# Minibinder variants against a bacterial ABC transporter domain

The target was a bacterial ABC transporter domain-containing protein, possibly a single domain of it. Its site combined nonpolar helical surfaces with glycine-containing loops and scattered charges. Every structure and binding effect described here was computed, not measured.

Target sequence: MNNTILEIKNLSKKSGSSYRVKNLSMSIPKSCVYGFLGPNGAGKTTTLKMILGLIKKDAGEIKMFGEDVSAKNLLSLLHKTGSLIENPGGYPHLSGLENMQIIAKLKGVNESEIEKALKTVRLYEQKDKKLGAYSLGMKQRLGIAMALLGDPKFLILDEPSNGLDPAGIMEIRNLITSLPKERDITVLISSHLLNEIEQMADYVGIIHKGQMLYQGKLSELESTGENLEQIFLELTGERESL

Starting binder, 66 residues: DEIDDIIAKSLERGRYLLEKESVEKAFEFFYEVAEEISSFDDPLRNFKIMLFVPAFRRVYFEWEAQ

Backbone model:
Amino acid sequence: MNNTILEIKNLSKKSGSSYRVKNLSMSIPKSCVYGFLGPNGAGKTTTLKMILGLIKKDAGEIKMFGEDVSAKNLLSLLHKTGSLIENPGGYPHLSGLENMQIIAKLKGVNESEIEKALKTVRLYEQKDKKLGAYSLGMKQRLGIAMALLGDPKFLILDEPSNGLDPAGIMEIRNLITSLPKERDITVLISSHLLNEIEQMADYVGIIHKGQMLYQGKLSELESTGENLEQIFLELTGERESL
Amino acid sequence: DEIDDIIAKSLERGRYLLEKESVEKAFEFFYEVAEEISSFDDPLRNFKIMLFVPAFRRVYFEWEAQ
């Protein structure tokens, strides 16, 4: 009866003589939104890429879906995981639908799943529009739709609201917060913006200079009278100029 | 483009490693390819990694089914 979808113990990645990620441990419960909060350059994207097997770790252990990640099971575990890392992409001369069809074919996913994914991210009515004419917010939602193909139980989103206008941020927030309870999907988001994590996450982890400094359930934090901003500033030392 | 060429060559080499070497060597190569693609200054690099992962999985499943 394992209630976690991801467990990481003492994960490390070096670049030359310095650590990009140092002895990072993380535990993500099933069916929640986990907010991975830290300044740009803190090691967020590097950590997400190691979870996805896109960067080889130097040390530590990763357990996904209750299984230790290894060469034998990596592709099977990734089949149950959707991801959007860094900027969304796609072929700009193809429509949103056509880009989805490429991904669905590679994943071996039925065409009917495309309509479902596009409706989930509220892009079905724009499916025939060329990607080059999509706004950044539309491209971001299409990237999430691609990640949802194959009905994954774990979704990893890197800075999903970055660069969006207020309407786009609200759209992404509503989408992400609906997934655990409506689809039984666990969502890991990264952000450098405290407010986004406070609005979306059930759990939060704070990373700074490659190290996890805090993990906690946001509801428990509120019950103690502490707030995330105070904890973030105290732990990171990232204060406004004095 | 250069990343497309890397992907095509990598799928052929991945198949070779599965057939002639070992699963472990094929996946070590997979990590190397993913890391190489990530190093490009190409706005489509992450999208192309998202194409490569399921494409490599299909190569693995085809080999396993033999």

The binder met the site mainly through helices 2 and 3. Each candidate carried one or more swaps and was compared with the baseline, the best design up to that point.

## Helix 3 and its neighbours on helix 2

The first candidate combined E28Y, L51Y and F56H, and the predicted consequence for complex formation was a loss. On helix 2, Glu28 had formed a salt bridge with target Lys56, while Leu51 and Phe56 on helix 3 had rested against target Leu106 and Leu75, respectively. The candidate could not be placed reliably, so the lost charge and the more polar side chains were only possible causes.

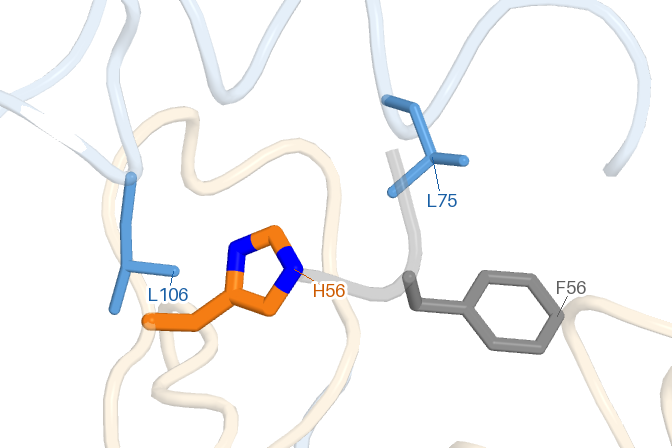
F56H overlaid on the baseline pose, with the old side chain in gray, the new one in orange, and target Leu75 and Leu106 in blue. Each close-up shows one of several predicted models, with close polar atoms joined by dashes; the text goes by what most predictions agree on, which may be fewer bonds.

The sequence containing N46W was predicted to bind more loosely. Asn46, early in helix 3, had hydrogen-bonded to target Glu86 and the backbone of target Ile85. No dependable complex emerged with tryptophan, whose bulky ring probably could not replace a small amide in this polar spot.

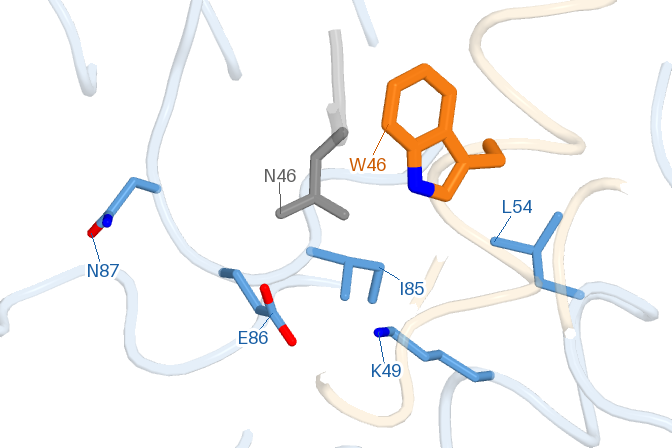
N46W overlaid on the baseline pose, near target Ile85, Glu86 and Asn87.

According to the prediction, the variant with I49K, L51A and R57M bound worse than the baseline. These helix 3 positions had contacted target Leu54, Leu106 and Leu75, respectively, and Arg57 had also hydrogen-bonded to target His79. The new arrangement was uncertain, but a charge beside leucine, a shortened side chain or a missing hydrogen bond could each have hurt.

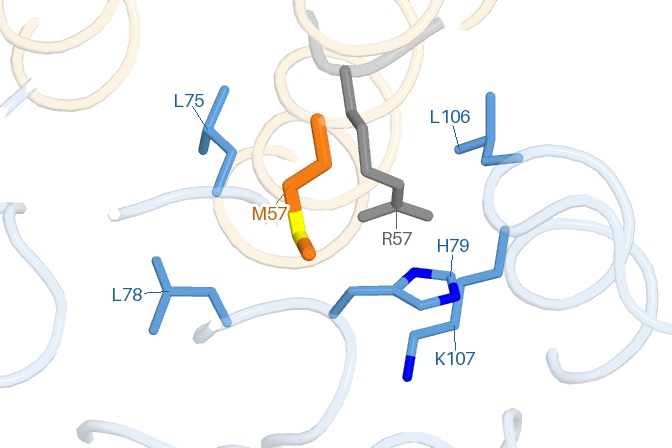
R57M with target Leu75, Leu78 and His79.

For A34W, M50L and R57Y together, the computed effect on binding was a loss. Ala34 on helix 2 had sat against target Leu54, and binder Met50 against target Met146. Tryptophan may have crowded the former spot, or tyrosine may have served poorly beside target His79, but without a trustworthy pose the cause stayed open.

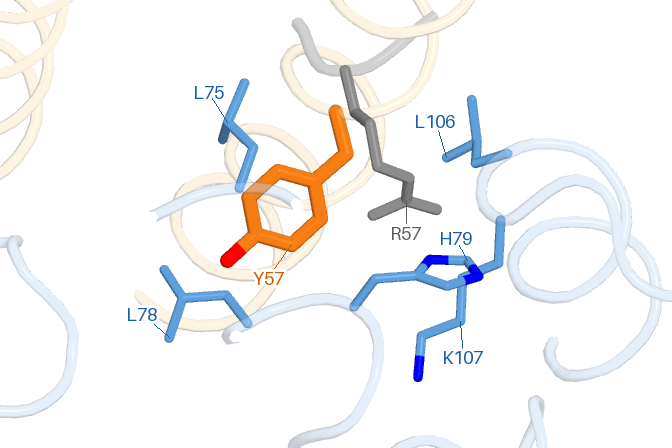
R57Y among target Leu75, His79 and Lys107.

The candidate carrying Y31I, R57H and Y60R was expected to hold the target less tightly. Tyr31 on helix 2 had lain against target Gly53 and Lys56, while Arg57 and Tyr60 on helix 3 had shared target Leu75. Its placement was unresolved. Losing the broad tyrosine rings or the reach of Arg57 could have mattered.

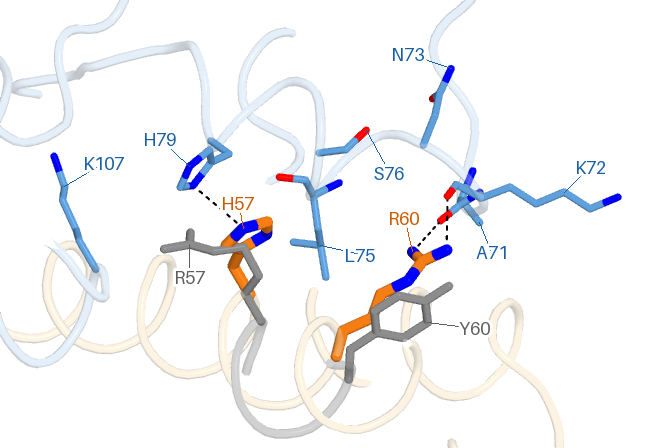
R57H and Y60R beside target Lys72, Leu75 and His79.

The Y31S and V53W variant was modelled as a poorer binder than the baseline. Val53 on helix 3 had only grazed target Leu54, Leu75 and Leu78, which did not guarantee room for tryptophan. With no credible complex to inspect, crowding there could not be separated from removal of the binder's Tyr31 ring.

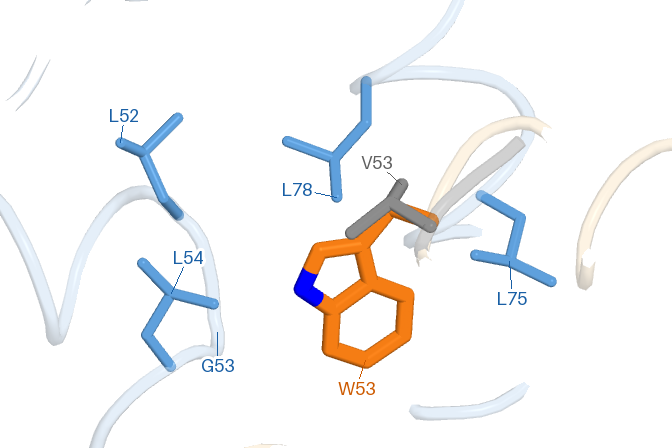
V53W near target Leu54, Leu75 and Leu78.

Combining L51M, F56M and R58M made about no difference to predicted complex formation, and the starting design remained the baseline. Binder Met51 still met target Leu106, and Met56 still met target Leu75, suggesting that a flexible nonpolar chain sufficed at both places. Binder Met58 gave up arginine's hydrogen bond to the backbone of target Lys105 and only brushed target Leu106.

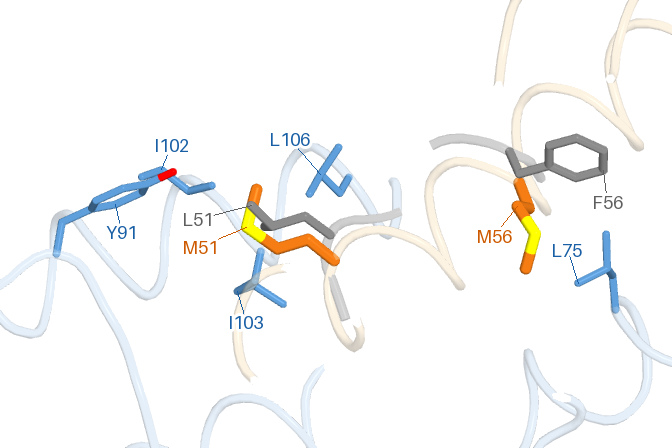
L51M and F56M with target Leu75, Tyr91 and Leu106.

## The target loop around Gly89

The sequence with F47L alone bound more loosely in the prediction. Phe47 on helix 3 had nestled against target Gly89, Gly90 and Tyr91 while reaching target Ile103 and Met146. The leucine variant had no well-defined position on the target. Since leucine is also hydrophobic, the result suggested that the ring's size and flatness mattered, as they often do against glycine backbone.

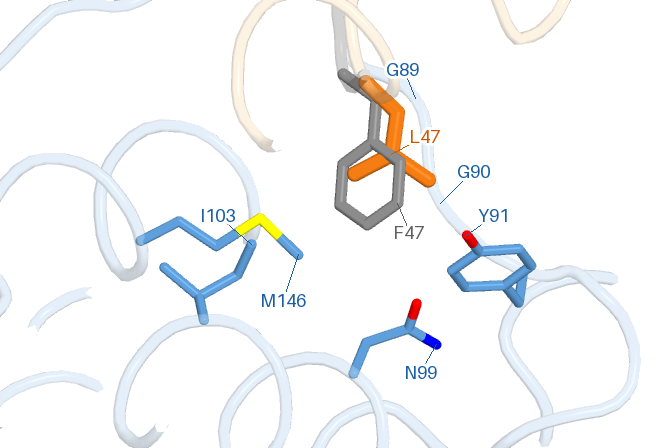
F47L with target Gly89, Gly90, Tyr91, Ile103 and Met146.

By the calculation, the candidate with Y31S, F47D and I49T bound worse than the baseline. It replaced the side chains facing the target's Gly53 and Gly89 loops with smaller, polar ones and yielded no convincing pose. Burying aspartate near target Ile103 and Met146 would probably have been costly, although that swap was not tested alone.

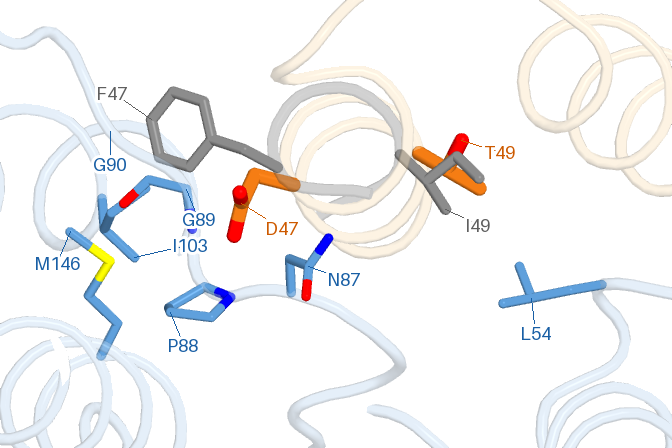
F47D and I49T near target Leu54, Gly89, Ile103 and Met146.

## The target's Gly53 backbone and Tyr91 surface

For F30R, the predicted consequence for complex formation was a large gain, and this candidate became the baseline. Phe30 on helix 2 had leaned on target Leu74, whereas Arg30 hydrogen-bonded to the backbone of target Gly53. Arginine's long chain ends in donors well suited to a backbone carbonyl, which may have helped seat the helix. Binder Phe27 also shifted from target Ala71 to Leu74, while binder Tyr31 picked up target Leu54 and binder Lys48 reached target Tyr91.

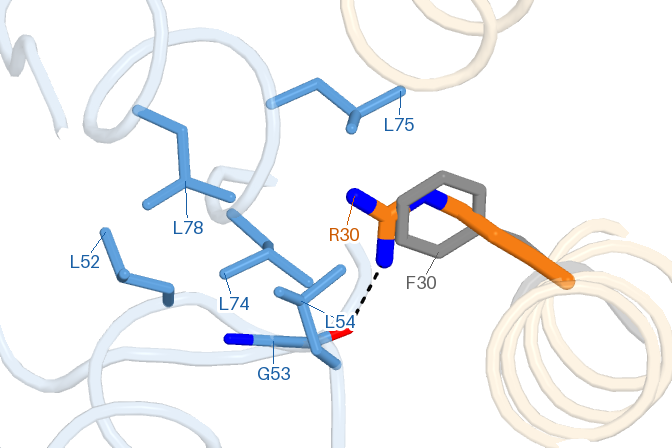
F30R with target Gly53, Leu54 and Leu74.

The sequence containing D4F, F27V and F47V was predicted to bind far more loosely. Phe4 on helix 1 made fuller contact with target Tyr91 than aspartate had, and binder Val27 kept target Leu75 while trading Leu74 for Ala71. Binder Val47 retained only target Gly89, and binder Leu44 and Lys48 lost their hold on the same loop. That erosion was a plausible cause, consistent with F47L, though the other swaps may have contributed.

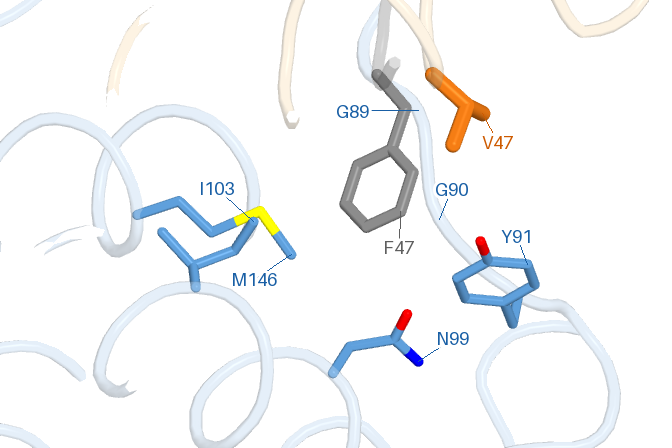
F47V beside target Gly89, Tyr91, Ile103 and Met146.

According to the prediction, the E28D, I49L and L51R variant bound far worse than the baseline. Binder Asp28 preserved the salt bridge to target Lys56 but not glutamate's packing against it. Binder Leu49 lacked isoleucine's steady contact with target Leu54. Binder Arg51 stayed against target Leu106 and hydrogen-bonded to target Tyr91, which lost its contact with binder Lys48. The new bond apparently could not offset thinner packing or a charge on a nonpolar surface.

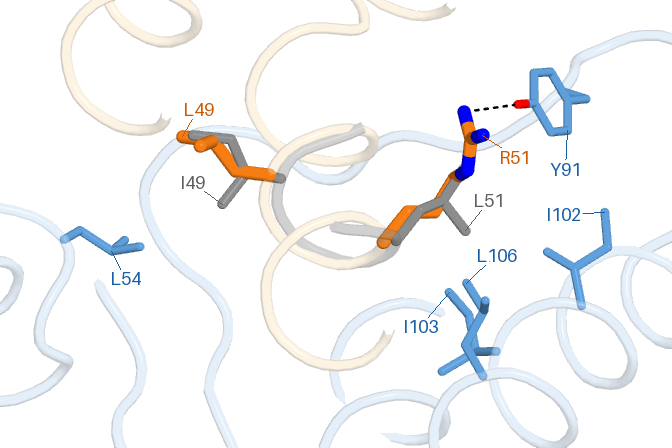
L51R and I49L with target Leu54, Tyr91 and Leu106.

## The target helices around Leu106 and Leu75

Pairing L51I with P54L brought a computed gain in binding, and both swaps joined Arg30 in the baseline. Binder Ile51 touched target Tyr91 and Ile102 as well as Leu106. Leucine at binder position 54 kept proline's contacts with target Leu106 and Lys107 and added Ile103. Fuller nonpolar packing, or a more regular helix 3 without proline, could have explained the gain, but neither swap was isolated. Elsewhere, binder Glu2 and Ile3 reached target His93 and Glu98, while binder Ala34, Lys48 and Met50 drew back from target Leu54, Tyr91 and Met146, respectively.

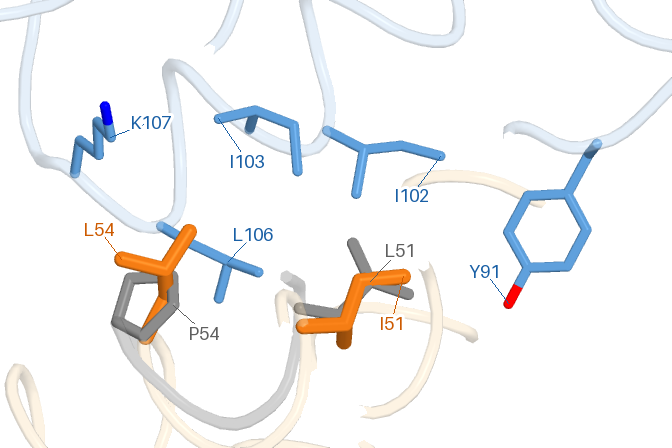
L51I and P54L with target Tyr91, Ile102, Ile103, Leu106 and Lys107.

The candidate containing D4L, F27M and A34I was modelled to bind more tightly, and all three swaps were carried forward. On helix 2, Met27 added target Ala71 to phenylalanine's contacts with Leu74 and Leu75, and Ile34 settled against target Leu54, which alanine had only skimmed. Binder Val23 gained target Ala71 and Lys72, and binder Arg30 gained target Leu75. Binder Leu4 merely brushed target Tyr91 and gave up aspartate's salt bridge to target Lys105, and the recent contacts of binder Glu2 and Ile3 disappeared. A closer fit along helix 2 seemed to outweigh those losses.

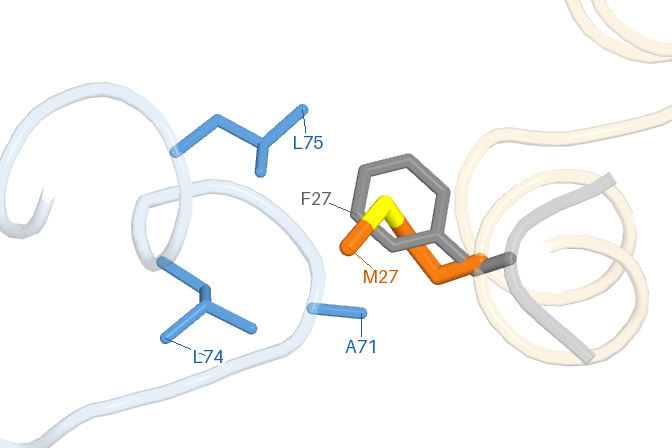
F27M with target Ala71, Leu74 and Leu75.

In the prediction, the F61L variant bound about as well as the baseline, and it was not kept. Phe61, near the binder's C-terminus, had covered target Leu75, Ser76 and His79, whereas leucine reached only His79. Binder Asn46 also lost its hydrogen bond to target Glu86. New packing of binder Arg57 against target Leu78 and a hydrogen bond from binder Glu64 to target Ser76 may have compensated.

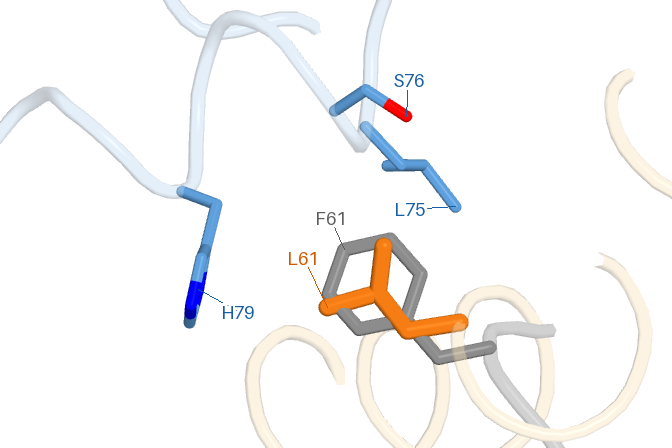
F61L beside target Leu75, Ser76 and His79.

R58M alone had essentially no predicted effect on complex formation, so arginine stayed. Methionine preserved the contact with target Leu106 but dropped the hydrogen bond to the backbone of target Lys105, and the bond from binder Asn46 to target Glu86 lapsed too. As in the earlier candidate containing R58M, the bond to Lys105 appeared dispensable.

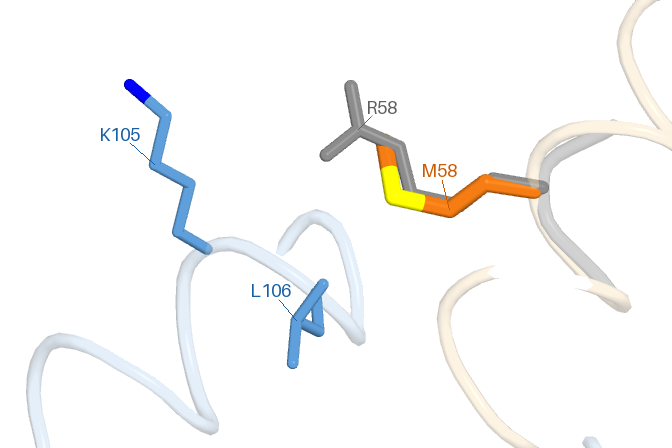
R58M with target Lys105 and Leu106.

## The whole interface

The best design overall carried D4L, F27M, F30R, A34I, L51I and P54L. It had a confidently modelled interface and was predicted to bind far better than the start.

Final sequence: DEILDIIAKSLERGRYLLEKESVEKAMEFRYEVIEEISSFDDPLRNFKIMIFVLAFRRVYFEWEAQ

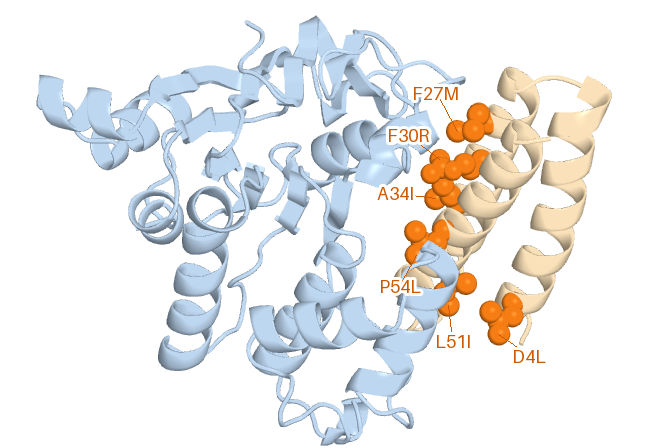
The final complex, with the target in pale blue, the binder in pale orange and the side chains that differ from the start as orange spheres.

On binder helix 2, the predictions most clearly favored arginine at 30, donating a hydrogen bond to the target's Gly53 backbone. On helix 3, single swaps supported keeping a small polar amide at 46 and an aromatic ring at 47 against the target's Gly89 loop. Grouped swaps favored nonpolar side chains for the target's leucine-rich surfaces: methionine at binder position 27, isoleucine at 34 and 51, and leucine at 54. Binder positions 56, 58 and 61 tolerated the aliphatic replacements tried.

The predictions argued against tryptophan at binder position 46 and smaller side chains at 47. Less certainly, because the swaps came in combination, they disfavored tryptophan at 34 or 53, a tiny, polar or charged residue at 51, and replacing the binder's Glu28, Tyr31, Ile49 or Arg57.